# A helical minibinder against a Spirurina tafazzin family protein

The binder covered a largely hydrophobic surface of a tafazzin family protein from Spirurina, formed by strands, an adjacent helix, surrounding loops and the end of the chain. Charged side chains and exposed backbone groups offered polar partners around it. Every structure and outcome described here was predicted by computation, and none was measured.

Target sequence: MSITDEFKFAWPFPKNPNLLNKFLTNFALASAFVFSKLVFAPGVNRINAVNKGTLLDAIKDRTRPLLTVANHRSVCDDPLFWAIFSFREFFSNICNYRYIMAAHDICFKTPLHTWMFSHGRGVPIIRGAGIYQKGVDFCIEKLNENRWVHVFPEGRVTSEPIRIKWGIARMVMECVNPPRILPIWIHRMTDVWPASKPYYPHFGKVLALLILLS

Starting binder sequence: MSEREEIIEQLRMFRAYLQRILDAARAYAAANPESFAPHGRHNIERLEEFIREVDRMIAAYENQ

The predicted pose of the binder on its target:
Amino acid sequence: MSITDEFKFAWPFPKNPNLLNKFLTNFALASAFVFSKLVFAPGVNRINAVNKGTLLDAIKDRTRPLLTVANHRSVCDDPLFWAIFSFREFFSNICNYRYIMAAHDICFKTPLHTWMFSHGRGVPIIRGAGIYQKGVDFCIEKLNENRWVHVFPEGRVTSEPIRIKWGIARMVMECVNPPRILPIWIHRMTDVWPASKPYYPHFGKVLALLILLS
Amino acid sequence: MSEREEIIEQLRMFRAYLQRILDAARAYAAANPESFAPHGRHNIERLEEFIREVDRMIAAYENQ
């Protein structure tokens, strides 16, 4: 039985998305962005980014793929770190927004979850199934289309990082047009939204920090 | 811990993270020599450069 036979549902990304699909995707992305701006609204929490312009320039450049790589400190690091963008910056680039690998057993449990996360451009990944799986192949396909893929290589704090890291190695080494790799370090996001229960944001005036390399 | 010391600690952790990514890319390249795209070496070189950038940032904070 192939690894993809473990999915309880059809692959969620249409080959040729229609206008309704594109609208629902933009709606899901915009909703996630607005939520993130609320978490980092004035008086609630703050977020700062060293070298934010590097990321914005990379997103705008459709002549090459973008592969962003970040540590994973919180259950909601993505989309929370999107709050570094202004509304203009986000909505000007919404069509180019990232695909992200998402654990099948957490994010794709039901048809509703599948609908929600696929429109948020979450790509189902079977953790522990190795680097030669449909989700990793799909991410490479999107990179070869000069799209943006975002990865958390370790998967989780206690995940099996070597298998996840080899999927990233595939993306780094196998793309026809080499991706622009942009490493991101996320600090204090767990103080904004803890990795453990209860799973809700804090209003603690926390300064979360992103460090981007040029 | 001071803010400066905290940033240095985070940069050291970032460096270790980058090193693990670089090690994985190198291991993959060694295991898959016929699948090596012409530009894969460029991305390995970029990862090496990122590690040097982090080292420069650490040094700058240590000298403040």

Binder helix 1 ran from target H187 and R188, across W185 and P183, to the target helix bearing W166 and M173. Binder helix 2 returned past target I181 to the terminal S214. Below, residues numbered up to 64 are the binder's, and higher numbers are the target's. Each design was made from and compared with the reference, the best design so far, which was initially the starting binder.

## The rim and the aromatic contacts of helix 1

L11K/A31G underperformed the reference in silico by a wide margin. L11 had only grazed target I211, and A31 had rested against target W166; the variant could not be placed reliably. A charge near a hydrophobic patch or a helix-weakening glycine could have been responsible, but the swaps were not separated.

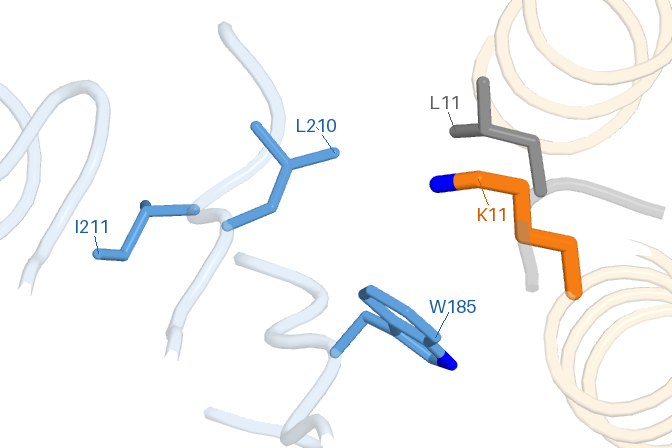
L11K beside target W185, L210 and I211, with the old side chain in gray, the new one in orange and target residues in blue. Here and below, any dashes link polar atoms that lie close in one sampled model; some don't hold up in repeat predictions, and the text doesn't count them.

E53M was predicted to impair binding. Glutamate had touched target L213 and hydrogen-bonded to S214, whereas methionine made only nonpolar contact with L212 and L213. The exposed end of the target chain may suit a polar partner better, although hydrogen bonds from binder E6 and Q10 were also lost.

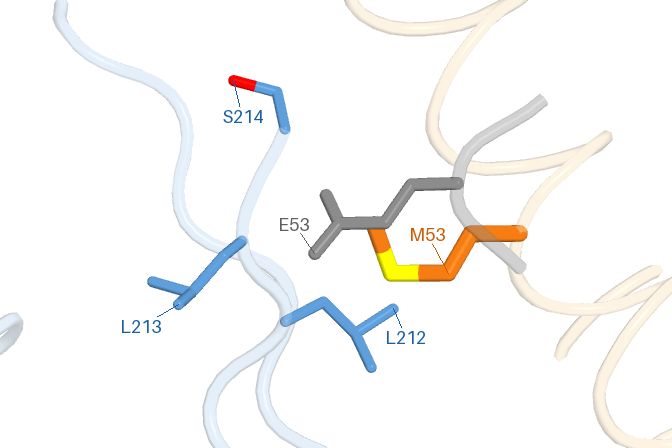
E53M with target L212, L213 and S214.

Y17K/G40A severely impaired predicted binding. Y17 had nestled among target V69, N71, P153 and W185, hydrogen-bonding to E154 and the A70 backbone, while G40 had scarcely reached M173. No dependable binding mode remained. Lysine probably could not replace the ring's packing, though the added methyl at position 40 may also have mattered.

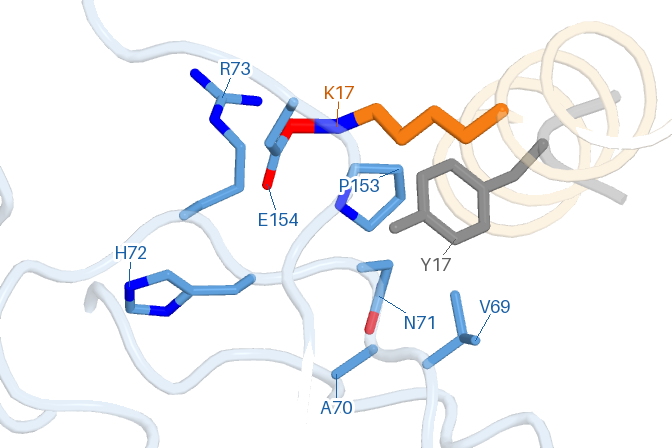
Y17K with target V69, A70, N71, P153 and E154.

The Y28E/I44N design underperformed in silico. Y28 had lain against target I131 and the helix from W166 to E174, and I44 against M173. Neither replacement held a lasting contact, the binder shifted, and Y17 lost its hold on target A70 and N71. Polar side chains seemed poor covers for this patch, and glutamate may have been repelled by target E174.

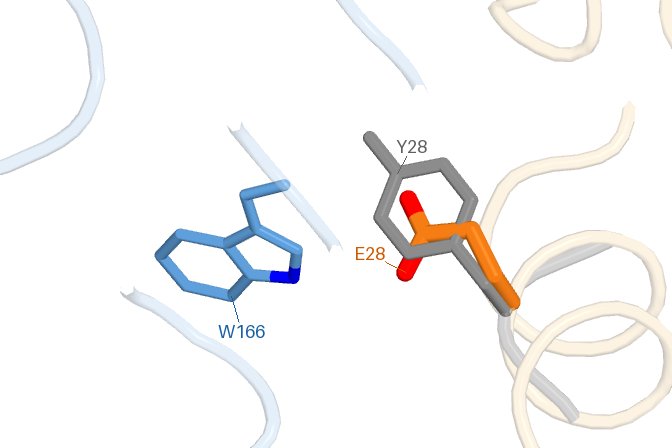
Y28E near target W166, with the old binder laid onto the new pose.

Q10Y/L11M was also expected to impair binding. Q10 had hydrogen-bonded to target W185 and H187; tyrosine instead bonded to the backbone of V69 and I184 and lay against N71, W185 and L212. Position 11 stayed marginal. The binder moved and E6 lost its salt bridge to target R188, suggesting that the new contacts came at the expense of the original fit.

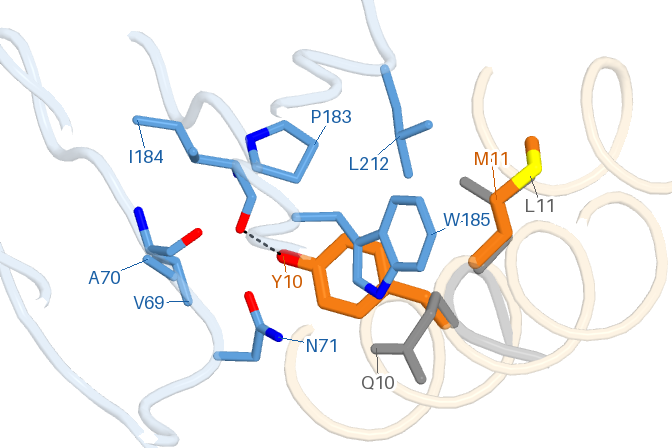
Q10Y/L11M with target V69, N71, I184, W185 and L212, with the old binder laid onto the new pose.

The single swap Y17T underperformed in silico. Threonine kept contact with target P153 and a hydrogen bond to E154, but no longer reached V69, A70, N71 or W185. A hydroxyl alone therefore appeared insufficient without the length and flat surface of the ring.

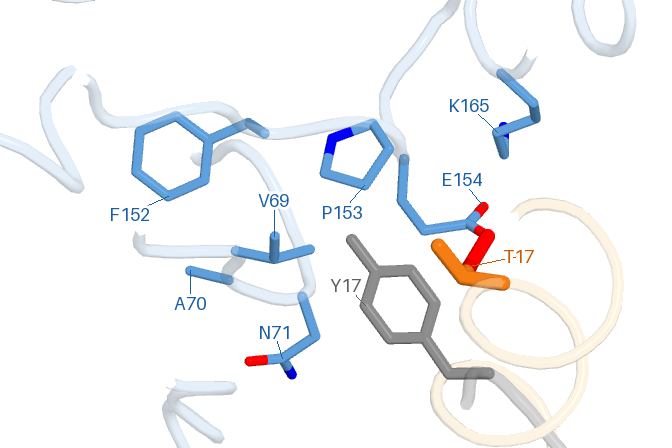
Y17T with target V69, A70, N71, P153 and E154.

## Light contacts along both helices

For I21E/N32Y, the prediction was greatly impaired binding. I21 had lightly brushed target V69 and P153, and N32 had brushed Y132; the variant found no convincing placement. Burying a carboxylate near nonpolar residues is costly, which offered one explanation, but the loop tyrosine could not be excluded.

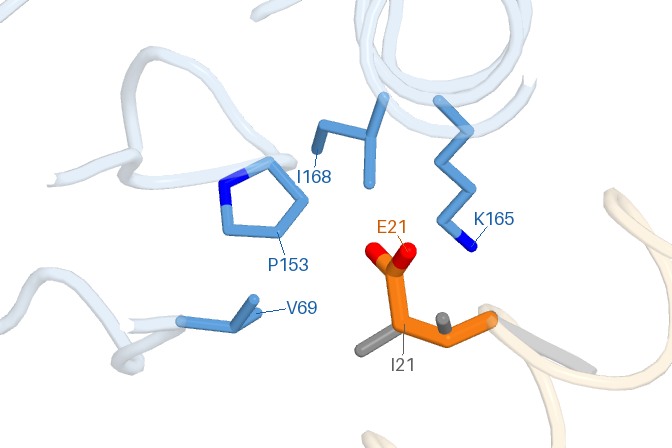
I21E with target V69, P153, K165 and I168, with the variant laid onto the earlier design's pose.

I21L/S35D likewise underperformed heavily in silico, and its position on the target was uncertain. Leucine preserved the hydrophobic character of position 21, and S35 had made no persistent target contact, so the contacts did not explain so large a loss.

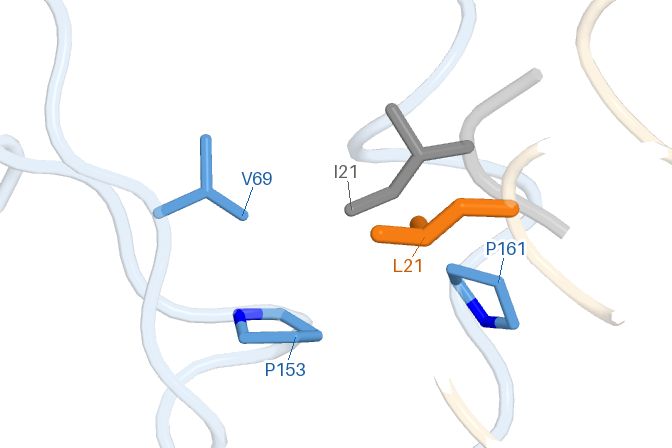
I21L with target V69, P153 and P161.

A27M/V54I impaired modelled binding. Position 27 still met target W166, while position 54 moved from L213 to L212. Farther away, hydrogen bonds from binder E6 to target H187 and from Q10 to W185 disappeared, so the extra bulk may have altered how the helices sat.

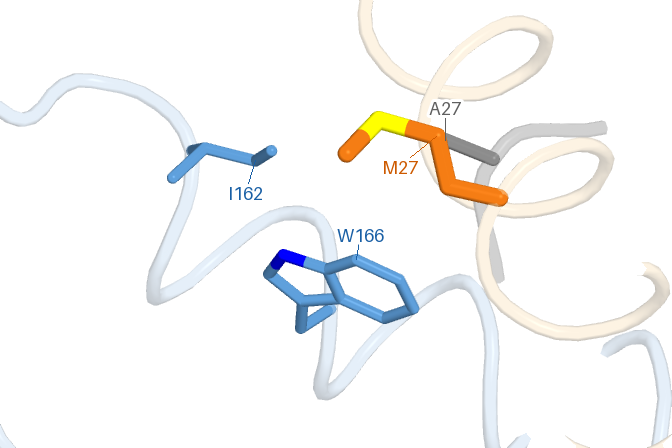
A27M with target I162 and W166.

M57V alone underperformed sharply in silico. Methionine had made only glancing contact with target I211 and L213, yet the valine design had no reliable pose. Those contacts hardly accounted for the result; valine's shorter reach and lower helix propensity were possible causes.

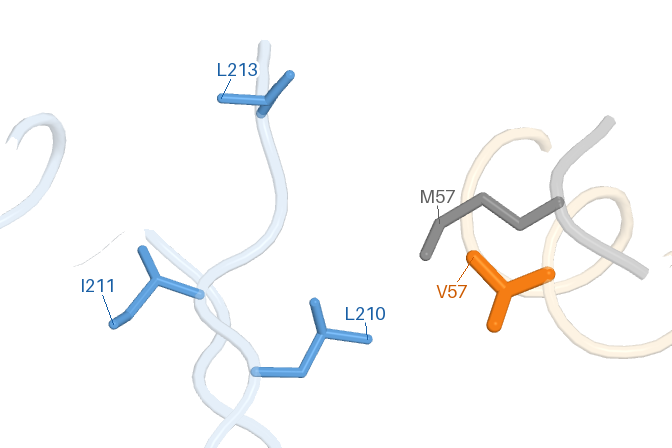
M57V with target L210, I211 and L213.

On its own, A27M was predicted to impair binding. Methionine touched target W166 as alanine had, but the same E6 and Q10 hydrogen bonds vanished as in A27M/V54I. The larger side chain was thus enough to cause that rearrangement, perhaps by wedging helix 1 against the tryptophan.

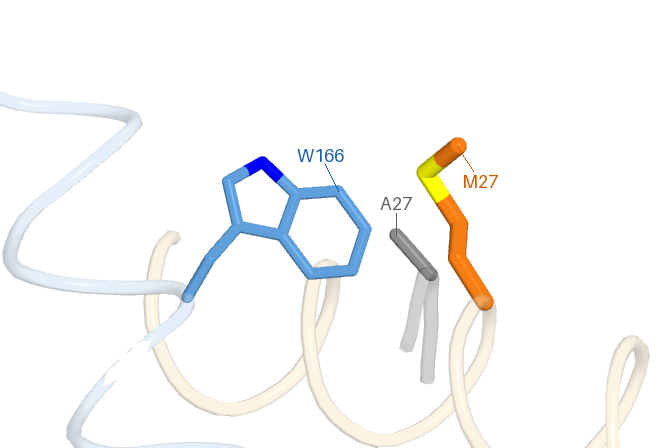
A27M with target W166.

## The target surface around W185 and H187

E6H/A27M underperformed the reference in silico. Histidine lay against target H187 and R188 without the glutamate's hydrogen bond or salt bridge, and M27 again met W166. Because A27M was unfavorable alone, the histidine's share of the loss remained unclear.

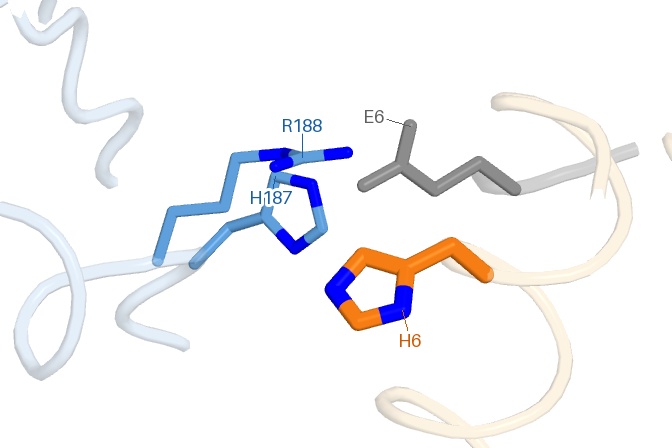
E6H with target H187 and R188.

M13S/Y28D was predicted to impair binding drastically. M13 had covered target W185, and Y28 had spanned the target helix and hydrogen-bonded to E174. With both shortened and made polar, no trustworthy complex emerged. Lost hydrophobic coverage was a plausible cause, consistent with Y28E/I44N, although neither design isolated position 28.

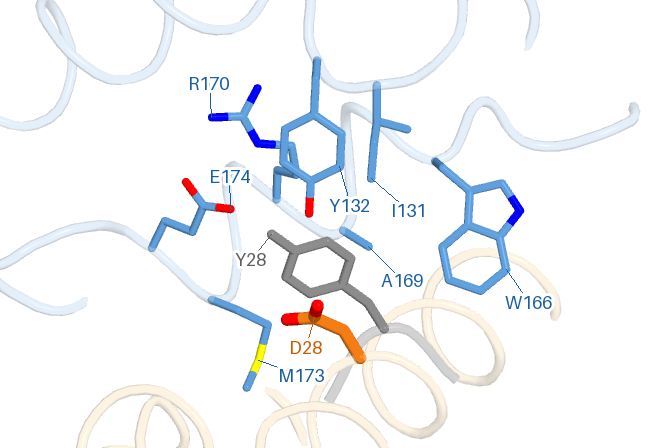
Y28D with target I131, W166, A169, R170, M173 and E174.

F14A roughly matched the reference in silico and was not carried forward. Alanine retained target P183 but gave up I184, W185 and L213, and binder E6 lost its polar links to H187 and R188. Meanwhile, binder A25, H39 and N43 gained contacts with target M173, V176 and C175, respectively, which may have compensated.

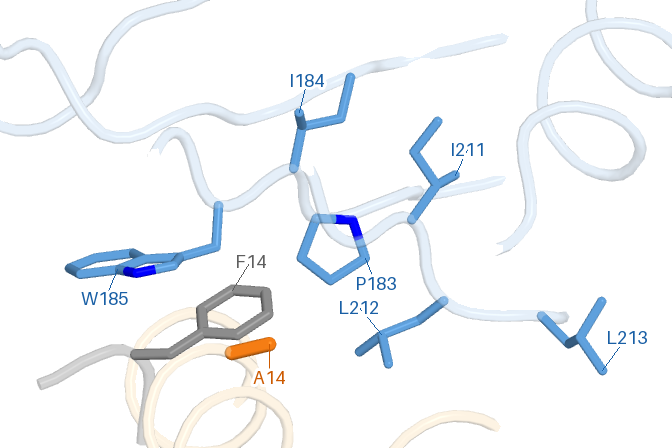
F14A with target P183, I184, W185 and L213.

## The I181–P183 strand and the target's C-terminus

Together, F50Y/E53R impaired predicted binding. Y50 kept the ring's contacts with target I181, P183 and L213 and added a hydrogen bond to the I181 backbone. R53 still bonded to the S214 backbone but no longer lay against L213, and binder R46 lost its own bond to S214. This design alone could not apportion the loss.

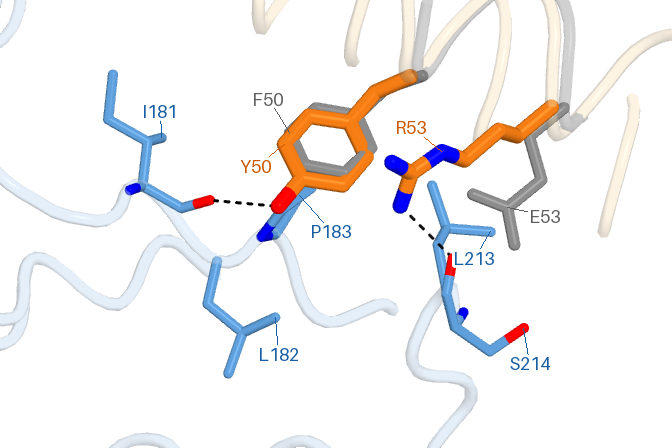
F50Y/E53R with target I181, P183, L213 and S214.

The E6Q/F14Y design underperformed in silico. Y14 gained hydrogen bonds to the backbone of target P183 and I211, but the neutral Q6 let go of H187 and R188. The lost charge pair, the cost of burying a hydroxyl, or both may have outweighed the new bonds.

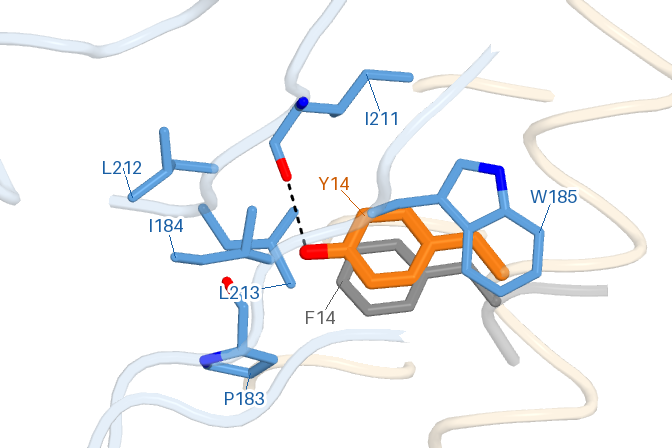
F14Y with target P183, I184, W185, I211 and L213.

F50Y alone outperformed the starting binder in silico and became the reference. The ring stayed on target I181 and P183, exchanged L213 for L212 and S214, and gained the hydrogen bond to the I181 backbone. Binder L47 also reached I181. Tyrosine apparently satisfied an available backbone group while preserving aromatic packing. The comparison also implicated E53R in the earlier loss, possibly through repulsion from binder R46.

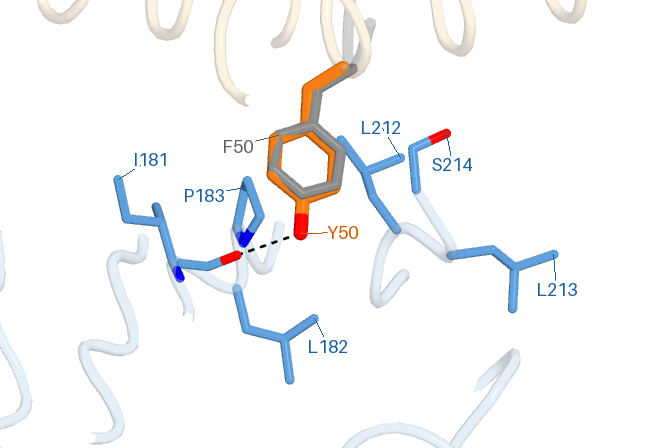
F50Y with target I181, P183, L212 and S214.

Added to F50Y, R46Q/E53Q was predicted to improve binding, and both swaps were kept. Where R46 had bonded to the target S214 backbone, Q46 bonded to the backbone of P179 and I181 and rested against I181. Q53 gave up the bonds to S214 but retained contact with L212 and L213, including a backbone hydrogen bond to L213. Binder Y17 and I21 also gained contact with target I164. Glutamine both donates and accepts hydrogen bonds, which may suit exposed backbone, but neither swap was tested alone.

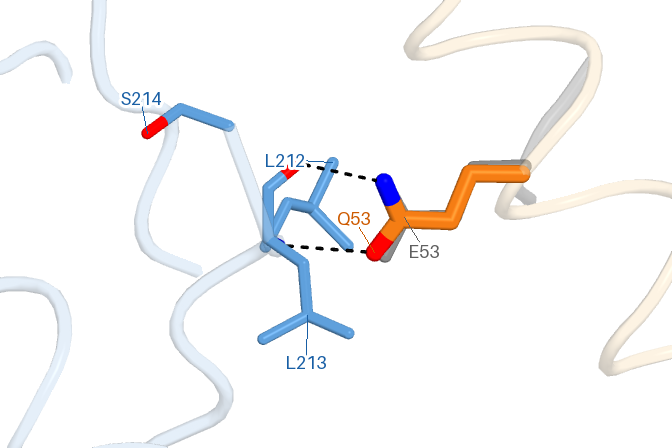
E53Q with target L212, L213 and S214.

## The complete interface

The best design carried R46Q/F50Y/E53Q, all on helix 2. It far outperformed the starting binder in silico, and its interface was predicted with confidence.

Final binder sequence: MSEREEIIEQLRMFRAYLQRILDAARAYAAANPESFAPHGRHNIEQLEEYIRQVDRMIAAYENQ

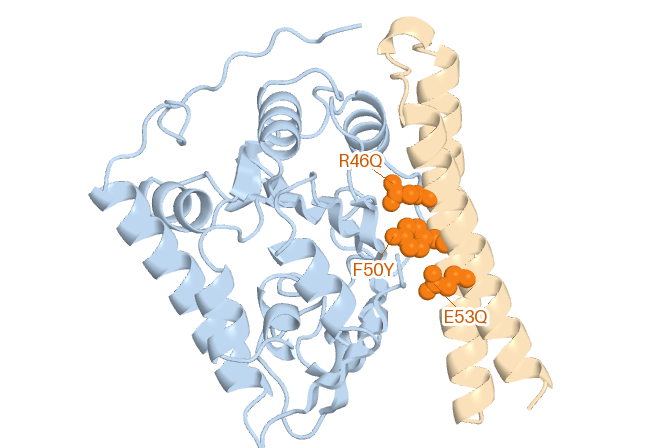
The final complex, with the target in pale blue, the binder in pale orange and the side chains changed by R46Q/F50Y/E53Q as orange spheres.

Overall, the predictions favored hydrophobic coverage combined with hydrogen bonds to the target's backbone. On binder helix 1, this meant tyrosine at position 17, reaching target A70, P153 and E154, and probably at 28, across the target helix. E6 and Q10 supplied polar partners around target H187, alanine suited position 27 better than methionine, and the ring at 14 was dispensable. On helix 2, the predictions preferred tyrosine at 50 for the target I181 backbone, the glutamine pair at 46 and 53, and methionine over valine at 57.

They disfavored shortening Y17 and placing methionine or arginine at 53. Evidence from paired swaps also argued, less specifically, against acidic residues at 28, a ring at 10, lysine at 11 and replacing I21. The predicted gains came from uncharged polar side chains that met the backbone around target I181 while keeping the neighboring hydrophobic surface covered.